A binder for this site on a bacterial DUF3368 domain-containing protein has to meet charge and grease side by side. The target presents arginines at R97, R100 and R104, and again at R153, R156 and R157. The same surface also holds the nonpolar P143, I145, L146 and I150, and the acidic E118 and E149.

The target sequence is: MIAVSNTSPLNYLILIGDAHLLEKLYERVMIPQAVLTELQAEGAPASVQEWMANLPGWIEVREVPDPDPTLALDRGEQEAITLAQKVKAGVILLDERRGREAARSRGLMVVGTLGILEAAAEQGLIDLKASLARLQQTTFRAPAILLEEILERHARRKQE

The starting design, a helical minibinder of 91 residues, is: GLEEVRRAVAREIPVLERLIESFERRLHERYPPGEDLPPDIDGFIIYSLDVVENTGREIAAARTEREARQVYIDLVARIERFKRFYGEVFQ

Co-folded model of the target and the binder:
Amino acid sequence: MIAVSNTSPLNYLILIGDAHLLEKLYERVMIPQAVLTELQAEGAPASVQEWMANLPGWIEVREVPDPDPTLALDRGEQEAITLAQKVKAGVILLDERRGREAARSRGLMVVGTLGILEAAAEQGLIDLKASLARLQQTTFRAPAILLEEILERHARRKQE
Amino acid sequence: GLEEVRRAVAREIPVLERLIESFERRLHERYPPGEDLPPDIDGFIIYSLDVVENTGREIAAARTEREARQVYIDLVARIERFKRFYGEVFQ
Repeated sequence: MIAVSNTSPLNYLILIGDAHLLEKLYERVMIPQAVLTELQAEGAPASVQEWMANLPGWIEVREVPDPDPTLALDRGEQEAITLAQKVKAGVILLDERRGREAARSRGLMVVGTLGILEAAAEQGLIDLKASLARLQQTTFRAPAILLEEILERHARRKQE
Repeated sequence: GLEEVRRAVAREIPVLERLIESFERRLHERYPPGEDLPPDIDGFIIYSLDVVENTGREIAAARTEREARQVYIDLVARIERFKRFYGEVFQ
């Protein structure tokens, strides 16, 4: 399945050292040029900028010259949704609510940072508790009650 | 058996959907359209929408009563946590 990623999921996976999960979970991983530009900008975390300067060969960067103008979203989200539709992506990786809503209204399957970690944990690729602990040390925001639920659900399924 | 649990899941999915709709409606009173929701609230809604979609796929794929019961248990747990969070936001 082809995955198209927006800025946020890739940023946080890089920050916690889990970006390689994308290669393991998906056959092809694409990002639009706007996402590459955002992650290389001086405002991005230094470790993310360095990771993007040594971009792994499994990430495909795509130009999106005519992003859908009906999307009232930032450029990265416009390009990510347009690209995902163009390549008939199996999934789009998005954390922002408005981008997720727009992607869903266009029939795209949406997965966020937490969903990527859950899928990886279900495949035995990570220690979910450890990955969530590292995520909590970043600017990623999720209520404690949600993180507790994610861990409880994972533990219940592991006991089978 | 299996079909009984599938029907139970099918009855509970709309419960979560209606909770999300109600929550969003009340949030619009506090956060007019065009304003960003607090990230914690926004993330909680996003994850709940993911649960609705994923639960539908998981129950359709379940081959045993045990698998279906696990889907049911997870869904009910999410509904209860949503109700708790809902109350916390509007208290």

Its second and third helices make most of the contacts. Below, residues numbered up to 91 are the binder's, and higher numbers are the target's. All structures and binding effects are computed predictions, and experiments might show something different. Each variant is built on the best design so far, called the working design, and compared with it.

The first variant is D74R+R81F, both in helix 3. D74 forms salt bridges with the target's R153, R156 and R157, while R81 lies against I145 and pairs with E148 and E152. With these changes, the binder's predicted grip is greatly loosened. No reliable bound arrangement emerges, so there are no new contacts to read. Placing a positive charge among arginines is a likely cause, but its effect cannot be separated from that of R81F.

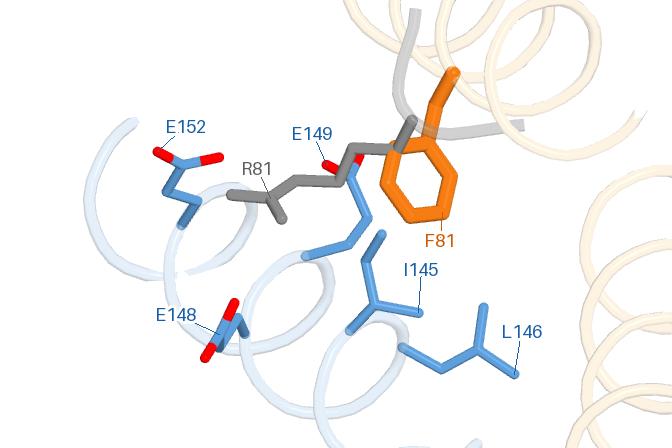
R81F beside target I145, E148, E149 and E152, with the old side chain gray, the new one orange and target residues blue. Only one of the repeated predictions is pictured each time, with dashes for its possible hydrogen bonds; a bond that most other predictions lack is treated as absent in the text.

In helix 2, D50Q replaces an aspartate that pairs with the target's R100 and R104. According to the prediction, this makes the binder worse at holding the target. The glutamine rests against V111 instead. A neutral amide cannot form salt bridges, and the new contact apparently does not repay their loss.

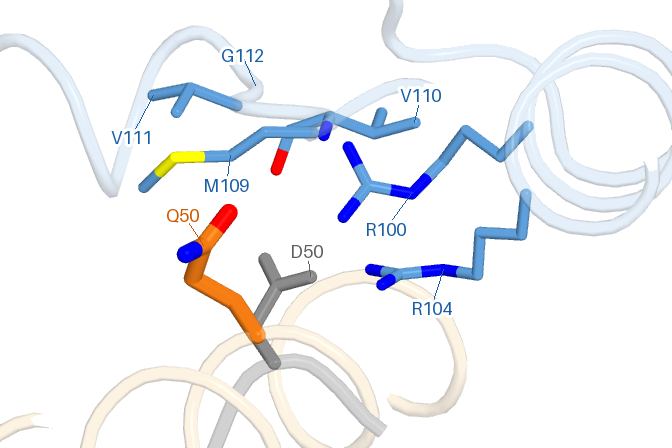
D50Q with target R100, R104 and V111.

V71W puts a large ring at a helix 3 position where valine has no lasting contact with the target. Once the change is made, the binder is expected to bind more loosely. The tryptophan only grazes R157, while binder E24, E58 and R81 lose their salt bridges to R97, R157 and E148, respectively. The extra bulk may shift how the binder sits while offering little in return.

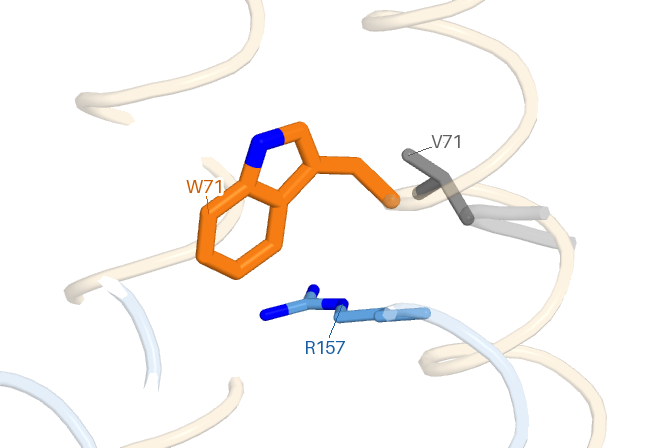
V71W with target R157.

R78F, also in helix 3, removes an arginine that lies against the target's E149 and forms a salt bridge with it. The modelled grip is thereby tightened a great deal, and this becomes the working design. The phenylalanine still rests on E149, binder R81 takes up a salt bridge with that glutamate, and binder I45 meets R97. Plausibly the charge at 78 is dispensable because R81 can supply it, and a nonpolar ring is more comfortable near L146.

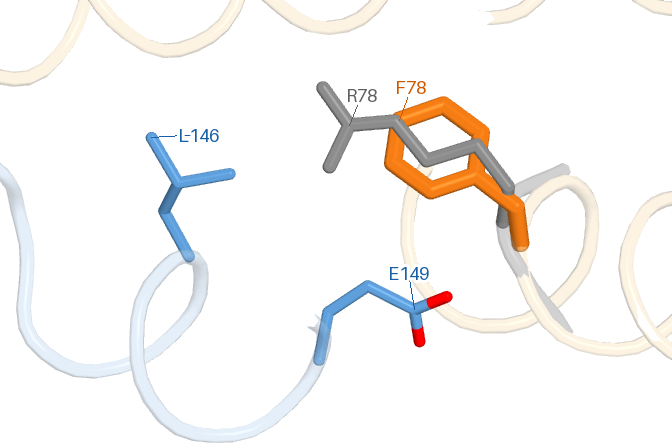
R78F with target L146 and E149.

F78W enlarges the ring that now rests on E149. The prediction is that the binder becomes worse at holding the target. Tryptophan reaches L146 as well as E149, but binder Y47 no longer lies snugly against E118. The bigger ring may gain its local contact at the expense of the fit elsewhere, so F78 stays.

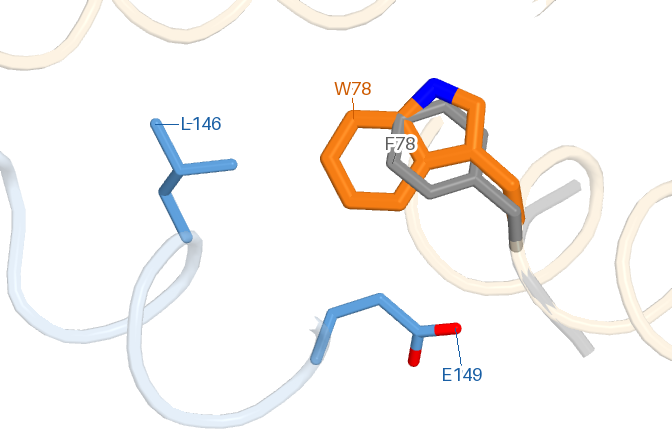
F78W with target L146 and E149.

In helix 2, R57W exchanges an arginine that leans on the target's M109. With tryptophan in place, the binder is computed to bind more loosely. The ring hardly reaches M109. Although aromatic rings often sit well against methionine, the long, flexible arginine probably spans this gap more easily.

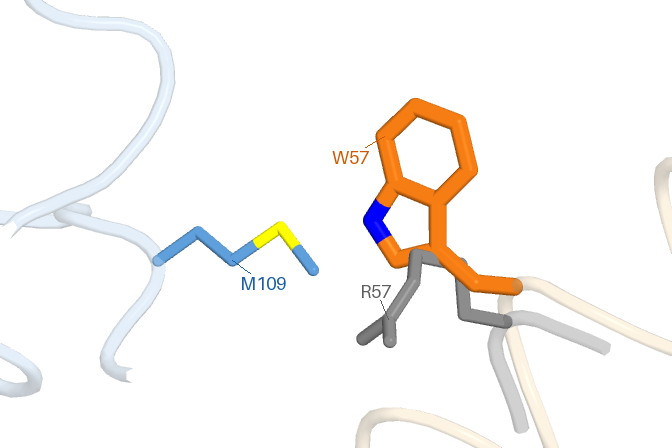
R57W with target M109.

D50S+E58H alters two acids on helix 2: D50, paired with the target's R100 and R104, and E58, paired with R153 and R157. The predicted grip is loosened sharply. Serine only brushes R100 and R104, histidine only brushes R157, and binder D74 loses its salt bridge to R153. Weaker charge pairing at both arginine clusters is the likely reason, though the share of each change is unknown.

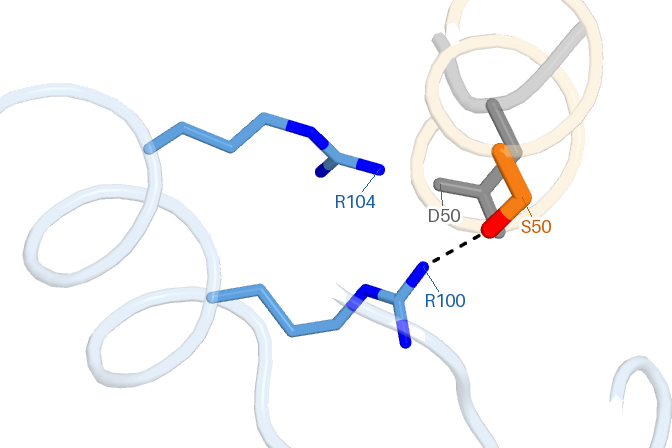
D50S with target R100 and R104.

On the same helix, I46P+E53A replaces an isoleucine lying against the target's R97 and R100 and a glutamate paired with R104. By the prediction, the binder becomes much worse at holding the target. Proline keeps the isoleucine's partners and adds a backbone hydrogen bond to R100, but alanine makes no stable contact, and the salt bridge from binder D42 to R97 disappears. Proline tends to distort a helix and alanine gives up a charge, so either or both could be responsible.

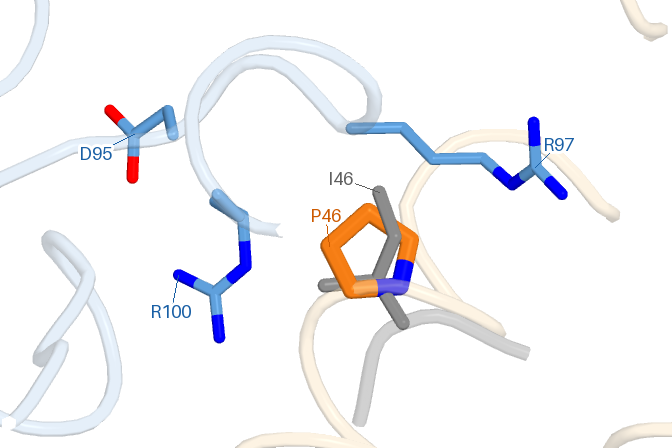
I46P with target D95, R97 and R100.

R81V+F85Y changes helix 3, where R81 lies along the target's I145 and pairs with E148, E149 and E152, and F85 touches I145. Once both changes are in, the binder is predicted to bind more tightly, and they join R78F in the working design. V81 sits against I145 and E149, and Y85 covers P143 as well as I145. Binder R84 also reaches I145 and Y47 reaches L114, although some contacts fade, including that of F78 with E149. A closer nonpolar fit around I145 may be worth more than salt bridges that compete with water, but neither change can be credited alone.

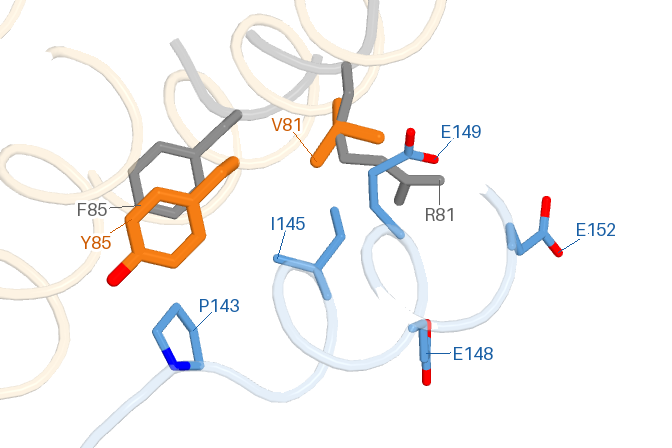
R81V+F85Y with target P143, I145, E148, E149 and E152.

R66Y replaces a helix 3 arginine that only skims the target's E160. The computed grip stays about as it was, and the working design keeps R66. Tyrosine does settle against E160, but this is the last residue of the target chain, and contact at such an edge probably counts for little.

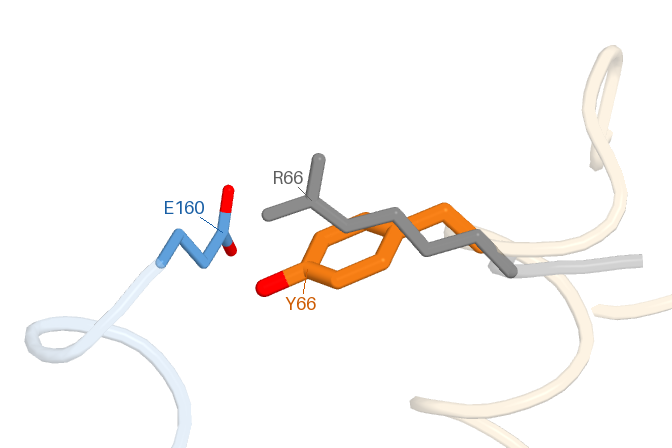
R66Y with target E160.

E24R+F78L reverses the charge of a helix 1 glutamate paired with the target's R97, and shrinks F78, which by now touches L146 and E149 only lightly. According to the prediction, the pair leaves the binder worse at holding the target. R24 finds a salt bridge with E101 but sits close to the positive R97. Leucine makes the same faint contacts as phenylalanine, and binder Y47 loses L114. Repulsion from R97 is a reasonable explanation, although the smaller side chain at 78 may also contribute.

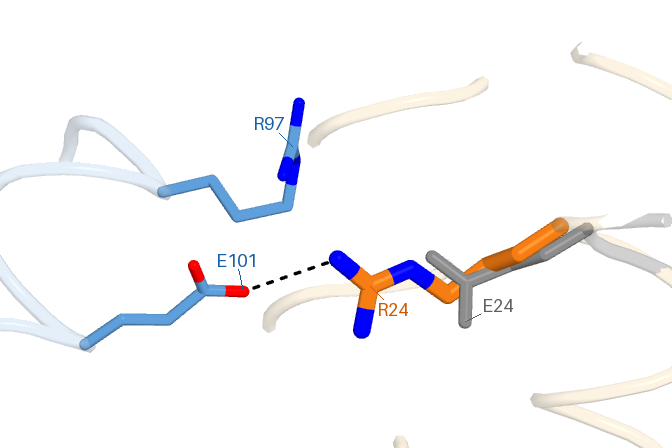
E24R with target R97 and E101.

V81H puts a polar ring in place of the valine that rests on I145 and E149. With this change, the binder is expected to bind more loosely. Histidine keeps both contacts and adds hydrogen bonds to E149 and E152, so the contacts alone do not explain the result. One possibility is that these bonds fail to repay the cost of stripping water from the polar groups.

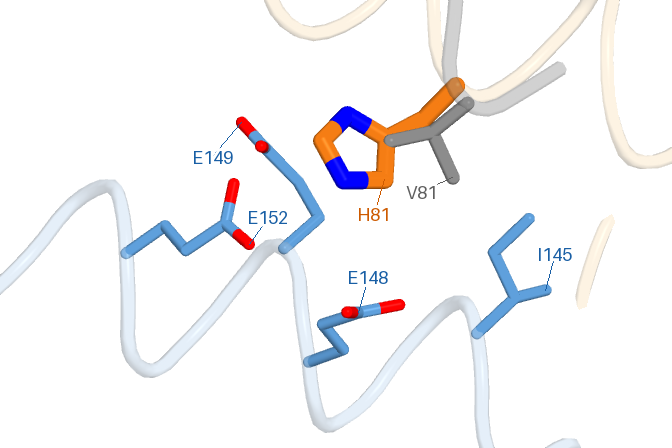
V81H with target I145, E149 and E152.

G43T adds a side chain in helix 2 where glycine makes no consistent contact with the target. The modelled grip is thereby tightened, and the change enters the working design. Threonine fits against the target's F140 and A142 and forms a hydrogen bond with the backbone of R141. It seems to fill an empty space beside this loop with a suitable mix of methyl and hydroxyl groups, and replacing glycine may also steady the helix.

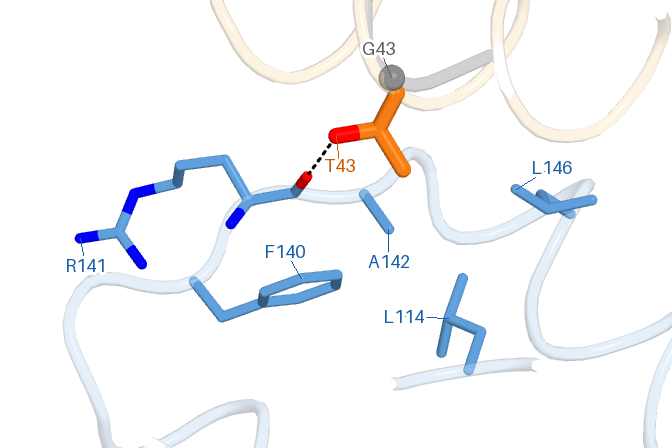
G43T with target F140, R141 and A142.

Nearby, D40E lengthens an acid that lies against the target's R141, A142 and P143. The prediction makes the binder no better or worse at holding the target, and D40 is kept. Glutamate touches the same residues, which suggests that its extra length is tolerated but finds nothing new.

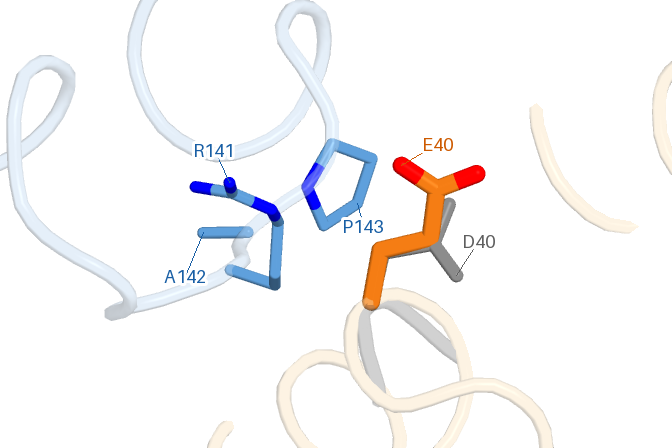
D40E with target R141, A142 and P143.

E24D shortens the helix 1 acid that pairs with R97. With aspartate there, the binder is predicted to bind about as before, and E24 remains. The salt bridge survives, though binder R57 loses contact with M109. At this position, charge probably matters more than reach.

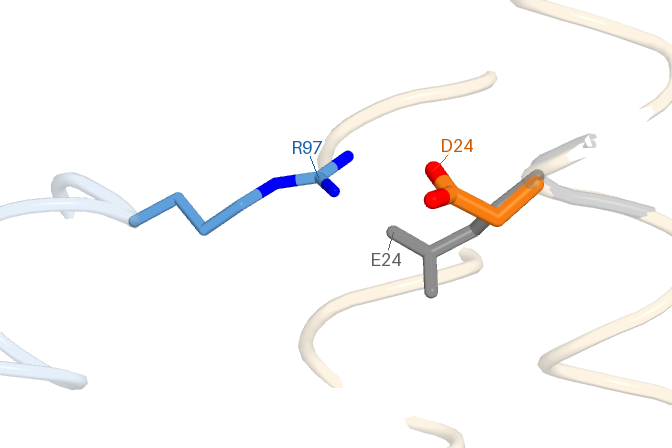
E24D with target R97.

The best design overall carries G43T+R78F+R81V+F85Y. It is predicted to bind far better than the starting design, and its interface is modelled with confidence.

Its sequence is: GLEEVRRAVAREIPVLERLIESFERRLHERYPPGEDLPPDIDTFIIYSLDVVENTGREIAAARTEREARQVYIDLVAFIEVFKRYYGEVFQ

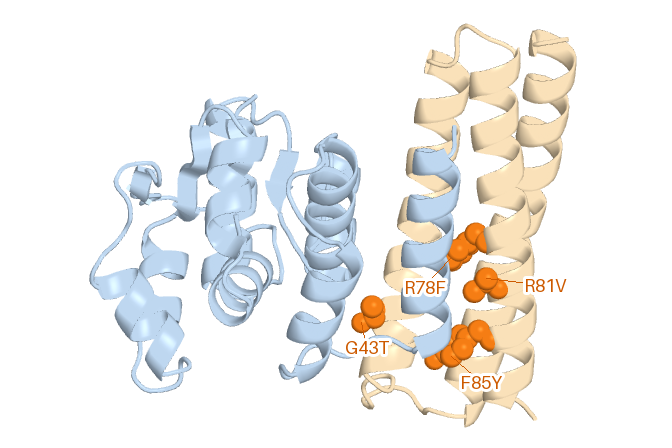
The whole final complex, with the target pale blue, the binder pale orange and the side chains that differ from the start as orange spheres.

The predictions favor a binder that answers the target's arginines with acids: D50 and E53 toward the R100 and R104 cluster, E58 and D74 toward the cluster of R153, R156 and R157, and either glutamate or aspartate at 24 for R97. The evidence is most direct for D50, since the other charges are removed only in paired changes. Alongside these acids, binder I46 lies against R97 and R100, R57 reaches M109, and Y47 sits among L114, L146 and I150 while hydrogen bonding to E118.

Along the target stretch from F140 to E149, the predictions favor uncharged side chains that fit: threonine at 43, phenylalanine at 78, and valine at 81 together with tyrosine at 85. They disfavor tryptophan at 57, 71 or 78, histidine at 81, and variants that neutralize or reverse the acids facing the arginines. Proline within helix 2 is also suspect, though never tested alone. An added contact does not by itself mean tighter predicted binding, so each change is best judged by what happens across the whole interface.